# Side-chain recognition between a minibinder and a response regulator domain

The target is a response regulatory domain-containing protein from Pseudomonadota, and the sequence used here may represent a single domain of it.

Target sequence: MVRNILLIDDSRTELLHMCKFLWRSGYRVRTAQNADEAMQELGKLLPDLILMDVVMPGTNGFSLTRNLARHPQYGKVPVFICSSKNLESDRAWGLRQGALDYFTKPVDTQLLLARIQSLA

The site is a largely helical surface with adjoining loops, and the binder is an 89-residue minibinder.

Starting binder sequence: GPSFLRSFDREEIETDPATLRRAKRLLRRVFEEYLDEVGASPAIRKNIDSIVSNAEEDDDPYSADELEFIWDDGVALVRRLQREEAAAQ

This is the structural model for those sequences.
Amino acid sequence: MVRNILLIDDSRTELLHMCKFLWRSGYRVRTAQNADEAMQELGKLLPDLILMDVVMPGTNGFSLTRNLARHPQYGKVPVFICSSKNLESDRAWGLRQGALDYFTKPVDTQLLLARIQSLA
Amino acid sequence: GPSFLRSFDREEIETDPATLRRAKRLLRRVFEEYLDEVGASPAIRKNIDSIVSNAEEDDDPYSADELEFIWDDGVALVRRLQREEAAAQ
């Protein structure tokens, strides 16, 4: 059962919007705006789920997904990619890097919620 | 099966950044040749360019197996998208 979620996205507006939605849905939410912040948060408390943006200055979210998937501890945490990159190849690439699912922005929040609830 | 990487030392791909860069350049070239051979549409070419660009932008080491998976996945994607384009005609 998912209870705490780490959102990784450089956009404060996107983070606030998604945090509000997830908080209202009953989840505990932490945020990170880049890879370094994400690694710090992962070291403090392992989340039940990561929501990963791809397009971030200085951080490639596909690469971060791959690094997390290879990590002996963090690789066990499911990753959903939420990205403005909307080609079928972008979806295929994200899944190849180890993401469990891929949502194109603007994210359909009801579909996202249903998918999160299926993780148990 | 035959690999576009058959002339490479597979351990060197993962351990030597210059060898990895050469392997990724070859990956782009073999995709471009394949796309020409199958007469891929501009939309399909854009999808393959995105795959190759994603691999090129990743500074982390890749194994030869991972590059071969990228090739296999890209070819499968091209075939599927061509079928969908044909079905939409």

On the target, F62, L87 and W93 offer nonpolar surface, R66, R70, K85 and R96 carry positive charge, and E88 and D90 carry negative charge. The polar residues N60, S63, N67, S89 and Q97 complete the site. The binder meets it with helix 3, helix 4 and the loop between them.

All structures and effects on binding described here come from computation rather than experiment. Each variant is compared with the working design, the best design up to that point, and every replacement is in the binder.

1. E57->R is predicted to be harmful. The original glutamate, on binder helix 3, only grazes target N60, yet with arginine the complex cannot be modelled reliably. So slight a contact does not explain the result, although reversing a charge near an arginine-rich site may be unfavorable.

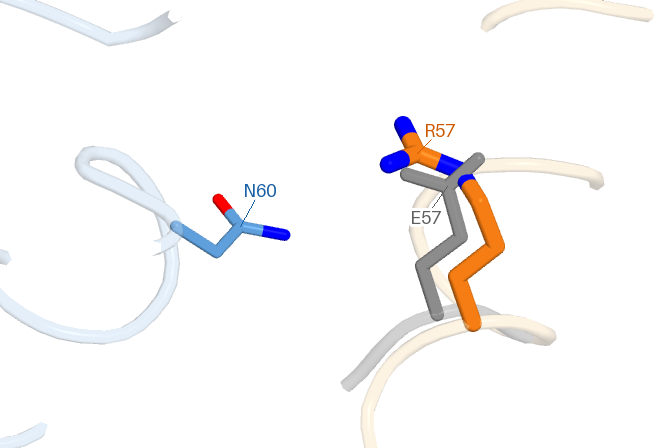
E57->R beside target N60, with the variant laid onto the earlier design's pose, the old side chain in gray, the new one in orange and the target in blue. Each close-up shows one of several predicted models, with close polar atoms joined by dashes; the description keeps to bonds found in a majority of the models.

2. For E57->K, the prediction is also harmful. Glutamate's marginal contact with target N60 again gives way to an uncertain binding arrangement. That lysine and arginine behave alike suggests that charge matters here more than shape. The starting sequence remains the working design.

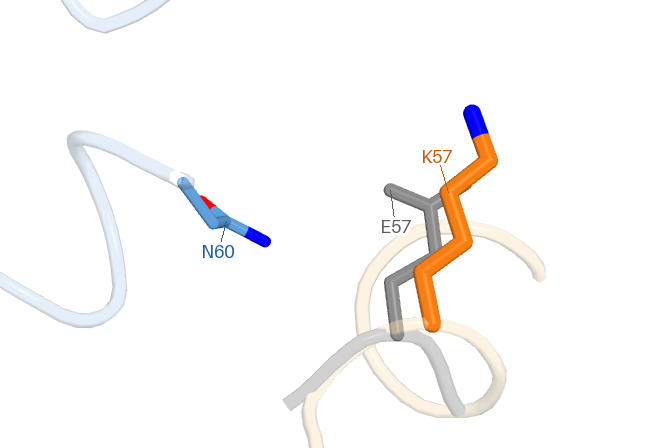
E57->K, shown with target N60.

3. F69->E is predicted to be very helpful. Phenylalanine on binder helix 4 hardly reaches target R96, whereas glutamate forms a salt bridge with it and a hydrogen bond through its own backbone. Neighboring binder I70 also comes to rest against R96. The likely benefit is that an underused nonpolar group becomes a charge partner for the arginine. This variant becomes the working design.

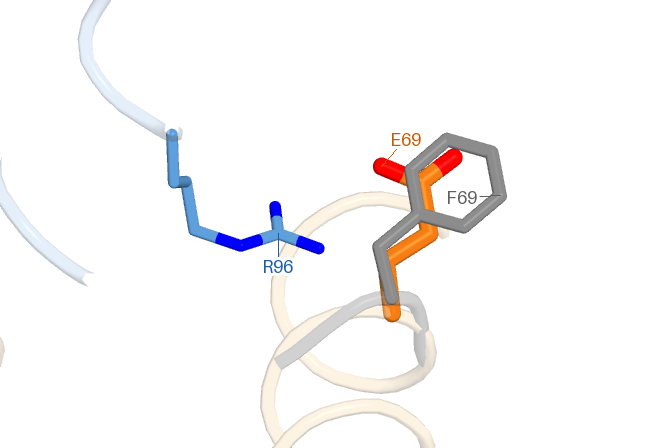
F69->E, shown with target R96.

4. Together, N47->Q + R80->I are predicted to be harmful. On helix 3, glutamine preserves asparagine's hydrogen bonds to target S89 and the backbone of E88, and adds packing against target L87. On helix 4, isoleucine gives up arginine's salt bridge to target E88 and finds no lasting contact. That loss is a plausible cause, but the pair does not isolate it, and neither replacement is kept.

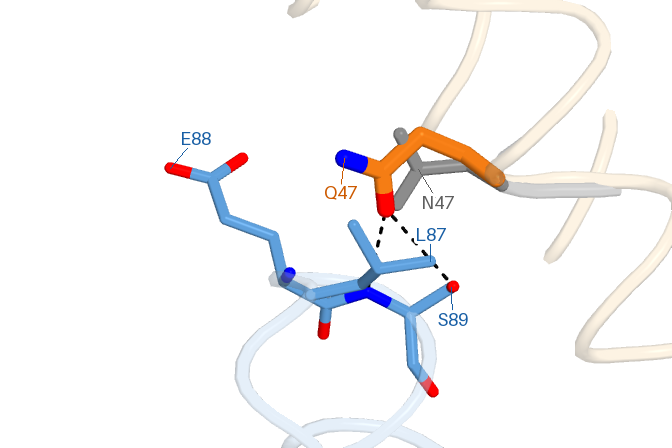
N47->Q beside target L87, E88 and S89.

5. A helpful effect is predicted for A55->L. Both side chains lie against target W93 from helix 3, but the larger leucine probably covers more of the indole ring. The gain comes despite the loss of a salt bridge between binder D58 and target R66. L55 joins E69 in the working design.

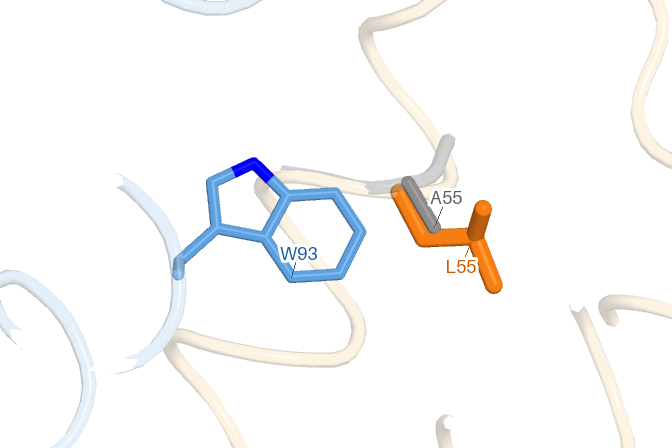
A55->L beside target W93.

6. E66->Y is predicted to be very harmful. Binder E66, on helix 4, forms a salt bridge with target R66; tyrosine instead leans on target R96 and hydrogen-bonds to Q97. The binder loop's contacts change too: D58 and D60 gain salt bridges to target R66, while the hydrogen bonds from D60 to target N67 and from the P61 backbone to target R66 disappear. The new contacts apparently cannot make up for the old arrangement, and E66 stays.

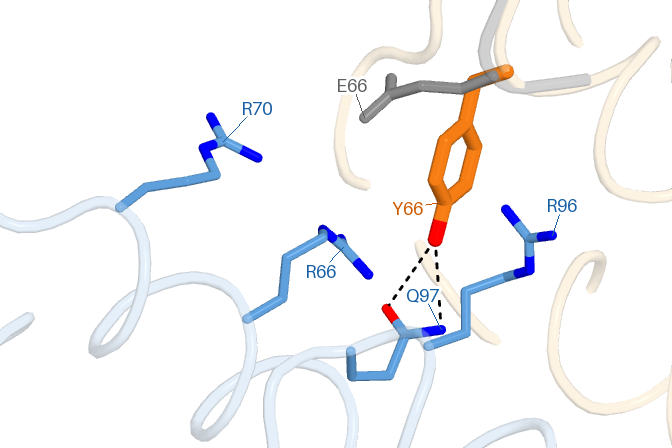
E66->Y among target R66, R70, R96 and Q97.

7. The variant P2->L + L55->V is predicted to be harmful. Binder position 2 lies in a loop and has no persistent target contact with either residue. Valine still touches target W93, though its shorter side chain may cover less of the ring. Binder D58 trades its hydrogen bond to target S63 for a salt bridge to R66, and the backbone of binder E66 gains a hydrogen bond to target R96. Position 55 is the likelier cause, but the pair leaves this open and is set aside.

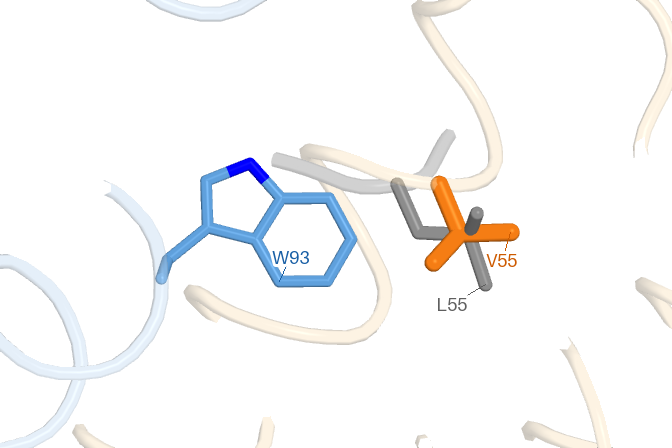
L55->V beside target W93.

8. With E66->L, the predicted effect is very harmful. Leucine cannot form the salt bridge to target R66 and only brushes R96. The binder loop loses its hydrogen bonds to target S63, N67 and R66, although binder D58 regains its salt bridge. As with tyrosine, removing the glutamate appears to unsettle the loop as well as remove a charge pair, so the working design is unchanged.

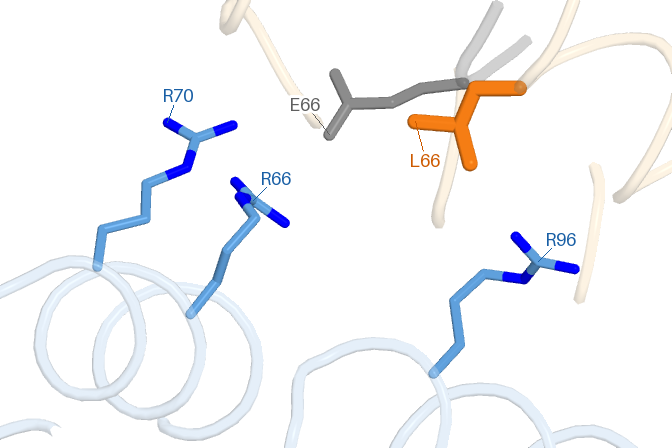
E66->L among target R66, R70 and R96.

9. N47->S + N54->M is predicted to be very harmful and is not carried forward. Serine keeps only the hydrogen bond from its own backbone to target S89, losing asparagine's other contacts with E88 and S89. Further along helix 3, methionine lies against target F62 and W93, as asparagine does. The thinner network at position 47 suggests that serine is too short, though methionine may share the cost.

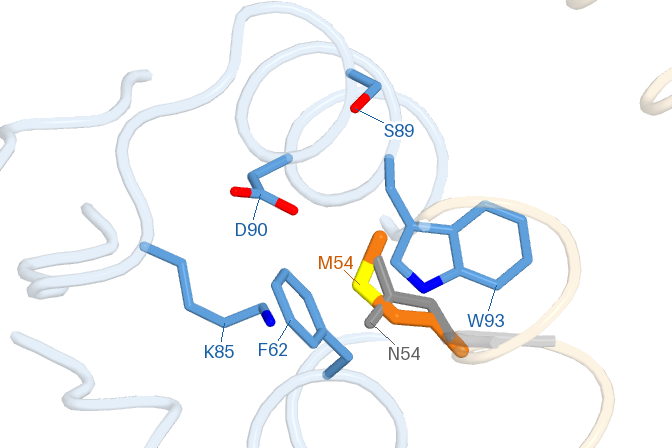
N54->M, shown with target F62, K85, S89, D90 and W93.

10. The prediction for S50->H + E66->R is very harmful. Histidine on helix 3 keeps serine's hydrogen bond to target D90 and adds contact with L87. The new arginine, however, replaces a salt bridge with positive charge close to target R66, R70 and R96. Elsewhere, hydrogen bonds to target K85 and N60 appear while those to E88 and N67 vanish. Repulsion probably dominates, leaving histidine's own effect unknown, and both replacements are dropped.

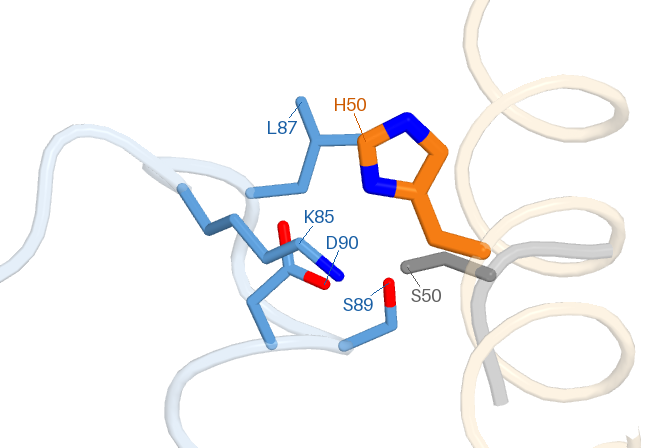
S50->H, shown with target K85, L87, S89 and D90.

11. S50->N + N54->H is predicted to be helpful. Asparagine at 50 retains the hydrogen bond to target D90, adds another to S89 and rests against L87. One helical turn away, histidine keeps the packing with target F62 and W93, reaches K85 and also hydrogen-bonds to D90. Side chains that both pack and hydrogen-bond seem to suit this mixed surface, although the credit cannot be divided between them. Both enter the working design.

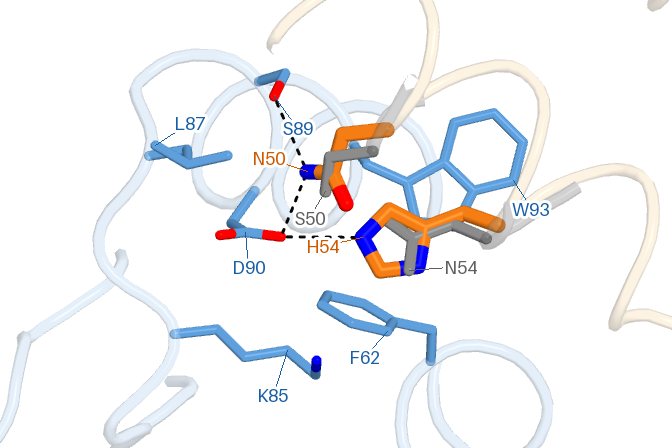
S50->N + N54->H among target F62, K85, L87, S89, D90 and W93.

12. R80->H is predicted to be harmless, with essentially no change. The salt bridge to target E88 dwindles to a glancing contact, so that charge pair appears dispensable, at least with histidine in its place. This weakens the idea that the lost bridge alone explains variant 4. The working design keeps R80.

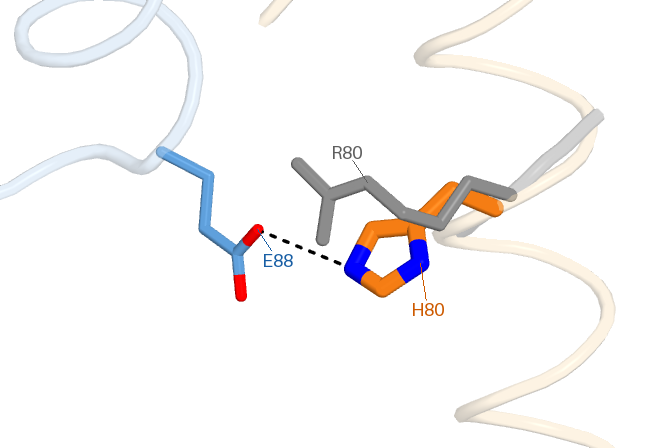
R80->H beside target E88.

13. On its own, N47->Q is predicted to be harmless but brings no gain, and it is not adopted. Glutamine reproduces asparagine's contacts with target S89 and the E88 backbone, while binder E84 comes near the like charge of target E88. Either amide seems to serve. This points toward isoleucine at 80 as the difficulty in variant 4, with the caution that the working design has since changed.

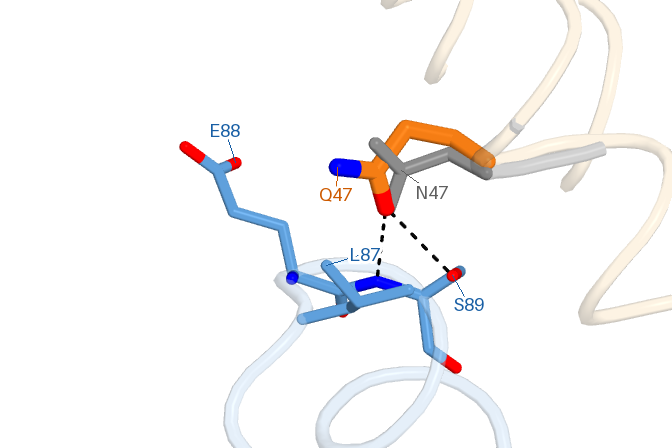
N47->Q, shown with target L87, E88 and S89.

14. A very harmful effect is predicted for E69->W. Tryptophan still lies against target R96, but the salt bridge is gone, as is the contact between binder I70 and that arginine. Phenylalanine and tryptophan both fare much worse than glutamate here, which suggests that an aromatic face is no substitute for negative charge. E69 is retained.

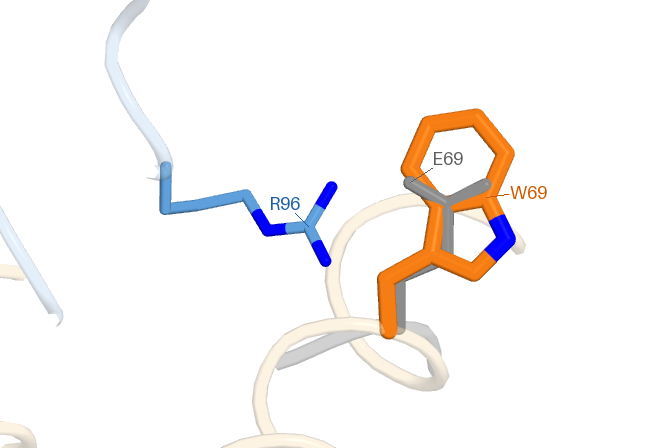
E69->W beside target R96.

15. In combination, N50->Y + E66->Y are predicted to be very harmful. They remove an asparagine that bonds to target S89 and D90 and the glutamate that pairs with target R66. No dependable model of the complex emerges, so the new contacts are unknown. Tyrosine at 66 is already very costly alone in variant 6, which prevents a separate judgment of position 50. Neither is kept.

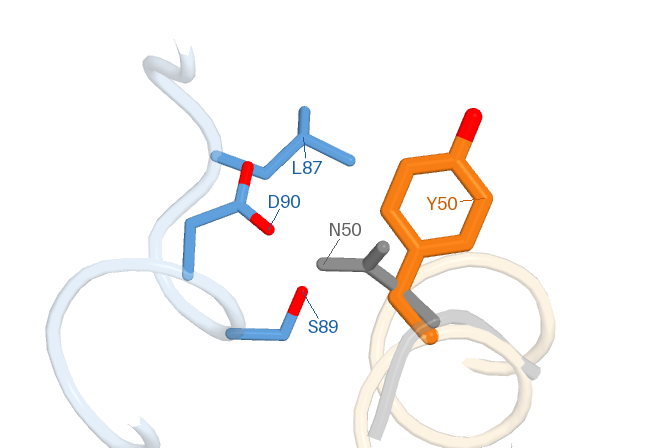
N50->Y, shown with target L87, S89 and D90.

16. N47->E + I51->L is predicted to be harmless, leaving the design about level. Glutamate maintains the hydrogen bonds of position 47 and extends its packing to target L87 and E88. Leucine at 51, also on helix 3, keeps isoleucine's contact with target W93 but loses S89. Binder Y62 gains contacts with target W93 and Q97, while binder L81 parts from target E88. Gains and losses may cancel, or each may be small, and the working design stays as it is.

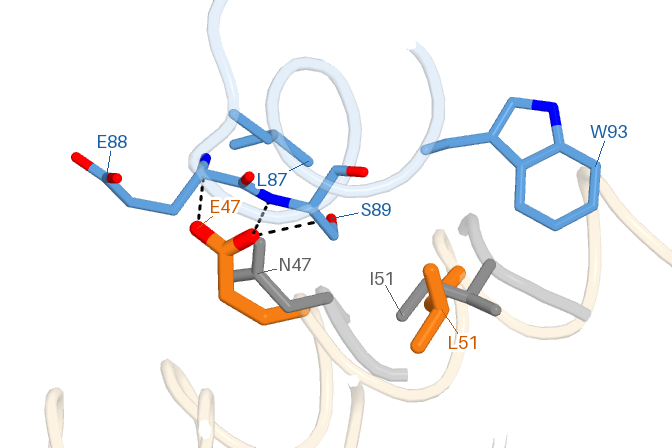
N47->E + I51->L among target L87, E88, S89 and W93.

17. For N50->Q + H54->N, the predicted effect is harmful. Glutamine still touches target L87 but makes no hydrogen bond to S89 or D90. The restored asparagine at 54 meets target F62 and W93 without histidine's contacts to K85 and D90. Neither position now bonds to target D90, a plausible reason for the decline, so binder N50 and H54 remain.

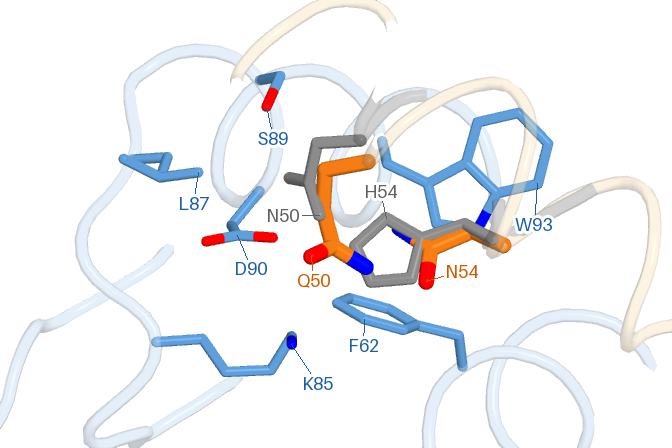
N50->Q + H54->N among target F62, K85, L87, S89, D90 and W93.

18. L55->V alone is predicted to be harmful. Valine stays against target W93, but binder H54 loses contact with target K85, while binder D58 regains its salt bridge to target R66. Valine could therefore account for variant 7 without any effect from position 2. Leucine outperforms both alanine and valine, probably because its longer reach fits the tryptophan better, and it is kept.

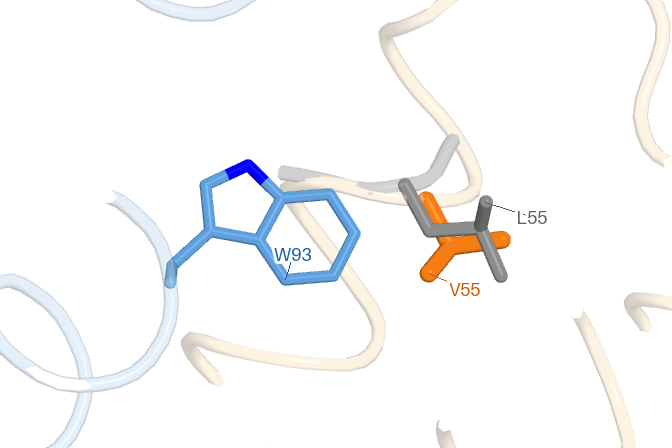
L55->V, shown with target W93.

19. P61->W + E66->D is predicted to be harmful and is not adopted. Tryptophan in the binder loop preserves proline's backbone hydrogen bond to target R66, and aspartate preserves the salt bridge. Binder D60 exchanges its hydrogen bond to target N67 for salt bridges to R66 and R70, and binder Y62 gains contact with target W93. These contacts do not clearly explain the decline; the shorter acid or the loss of proline's rigidity could contribute.

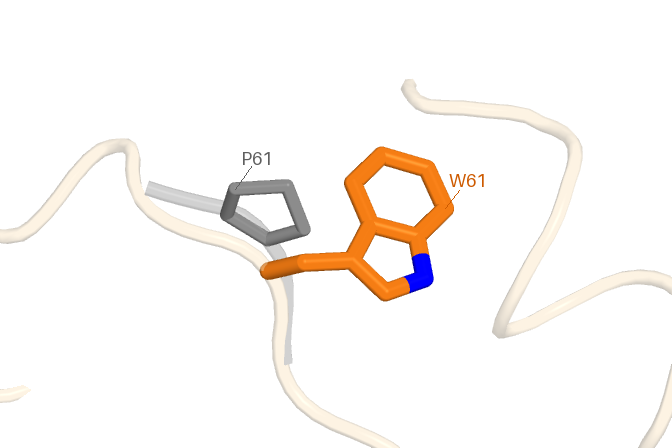
P61->W, with no target residue near enough to be drawn.

The best design overall is variant 11, which carries S50->N + N54->H + A55->L + F69->E. It is predicted to bind far better than the starting design, and its interface is modelled with confidence.

Final binder sequence: GPSFLRSFDREEIETDPATLRRAKRLLRRVFEEYLDEVGASPAIRKNIDNIVSHLEEDDDPYSADELEEIWDDGVALVRRLQREEAAAQ

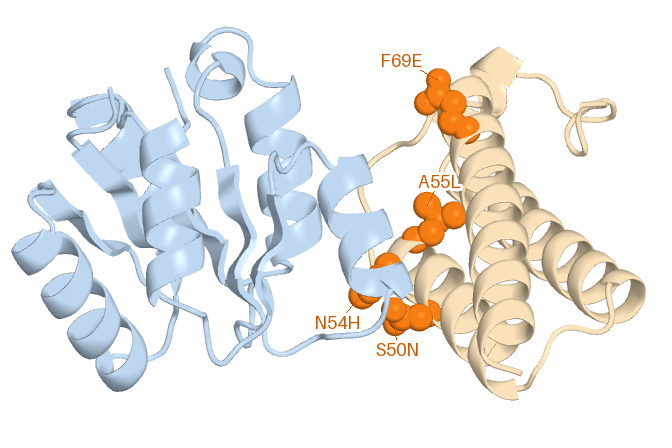
The whole final complex, with the target in pale blue, the binder in pale orange and the side chains that differ from the start as orange spheres.

The predictions favor acidic side chains on binder helix 4 facing the target's arginines: glutamate at 66 for target R66 and glutamate at 69 for target R96, alongside binder D73. Around target W93 they favor nonpolar packing, with leucine at binder position 55 accompanied by I51 and I70. The binder loop adds hydrogen bonds to target S63, R66 and N67, though their separate worth is untested.

On helix 3, the predictions favor polar side chains that also pack. Binder N50 and H54 are preferred as a pair around target D90, and either asparagine or glutamine at 47 serves target S89 and the E88 backbone. Binder position 80 accepts histidine as readily as arginine.

The predictions disfavor positive charge at binder position 57, tyrosine or leucine at 66, aromatic rings at 69, and alanine or valine at 55. Arginine at 66 and serine at 47 also look unfavorable, although each appears only alongside another replacement.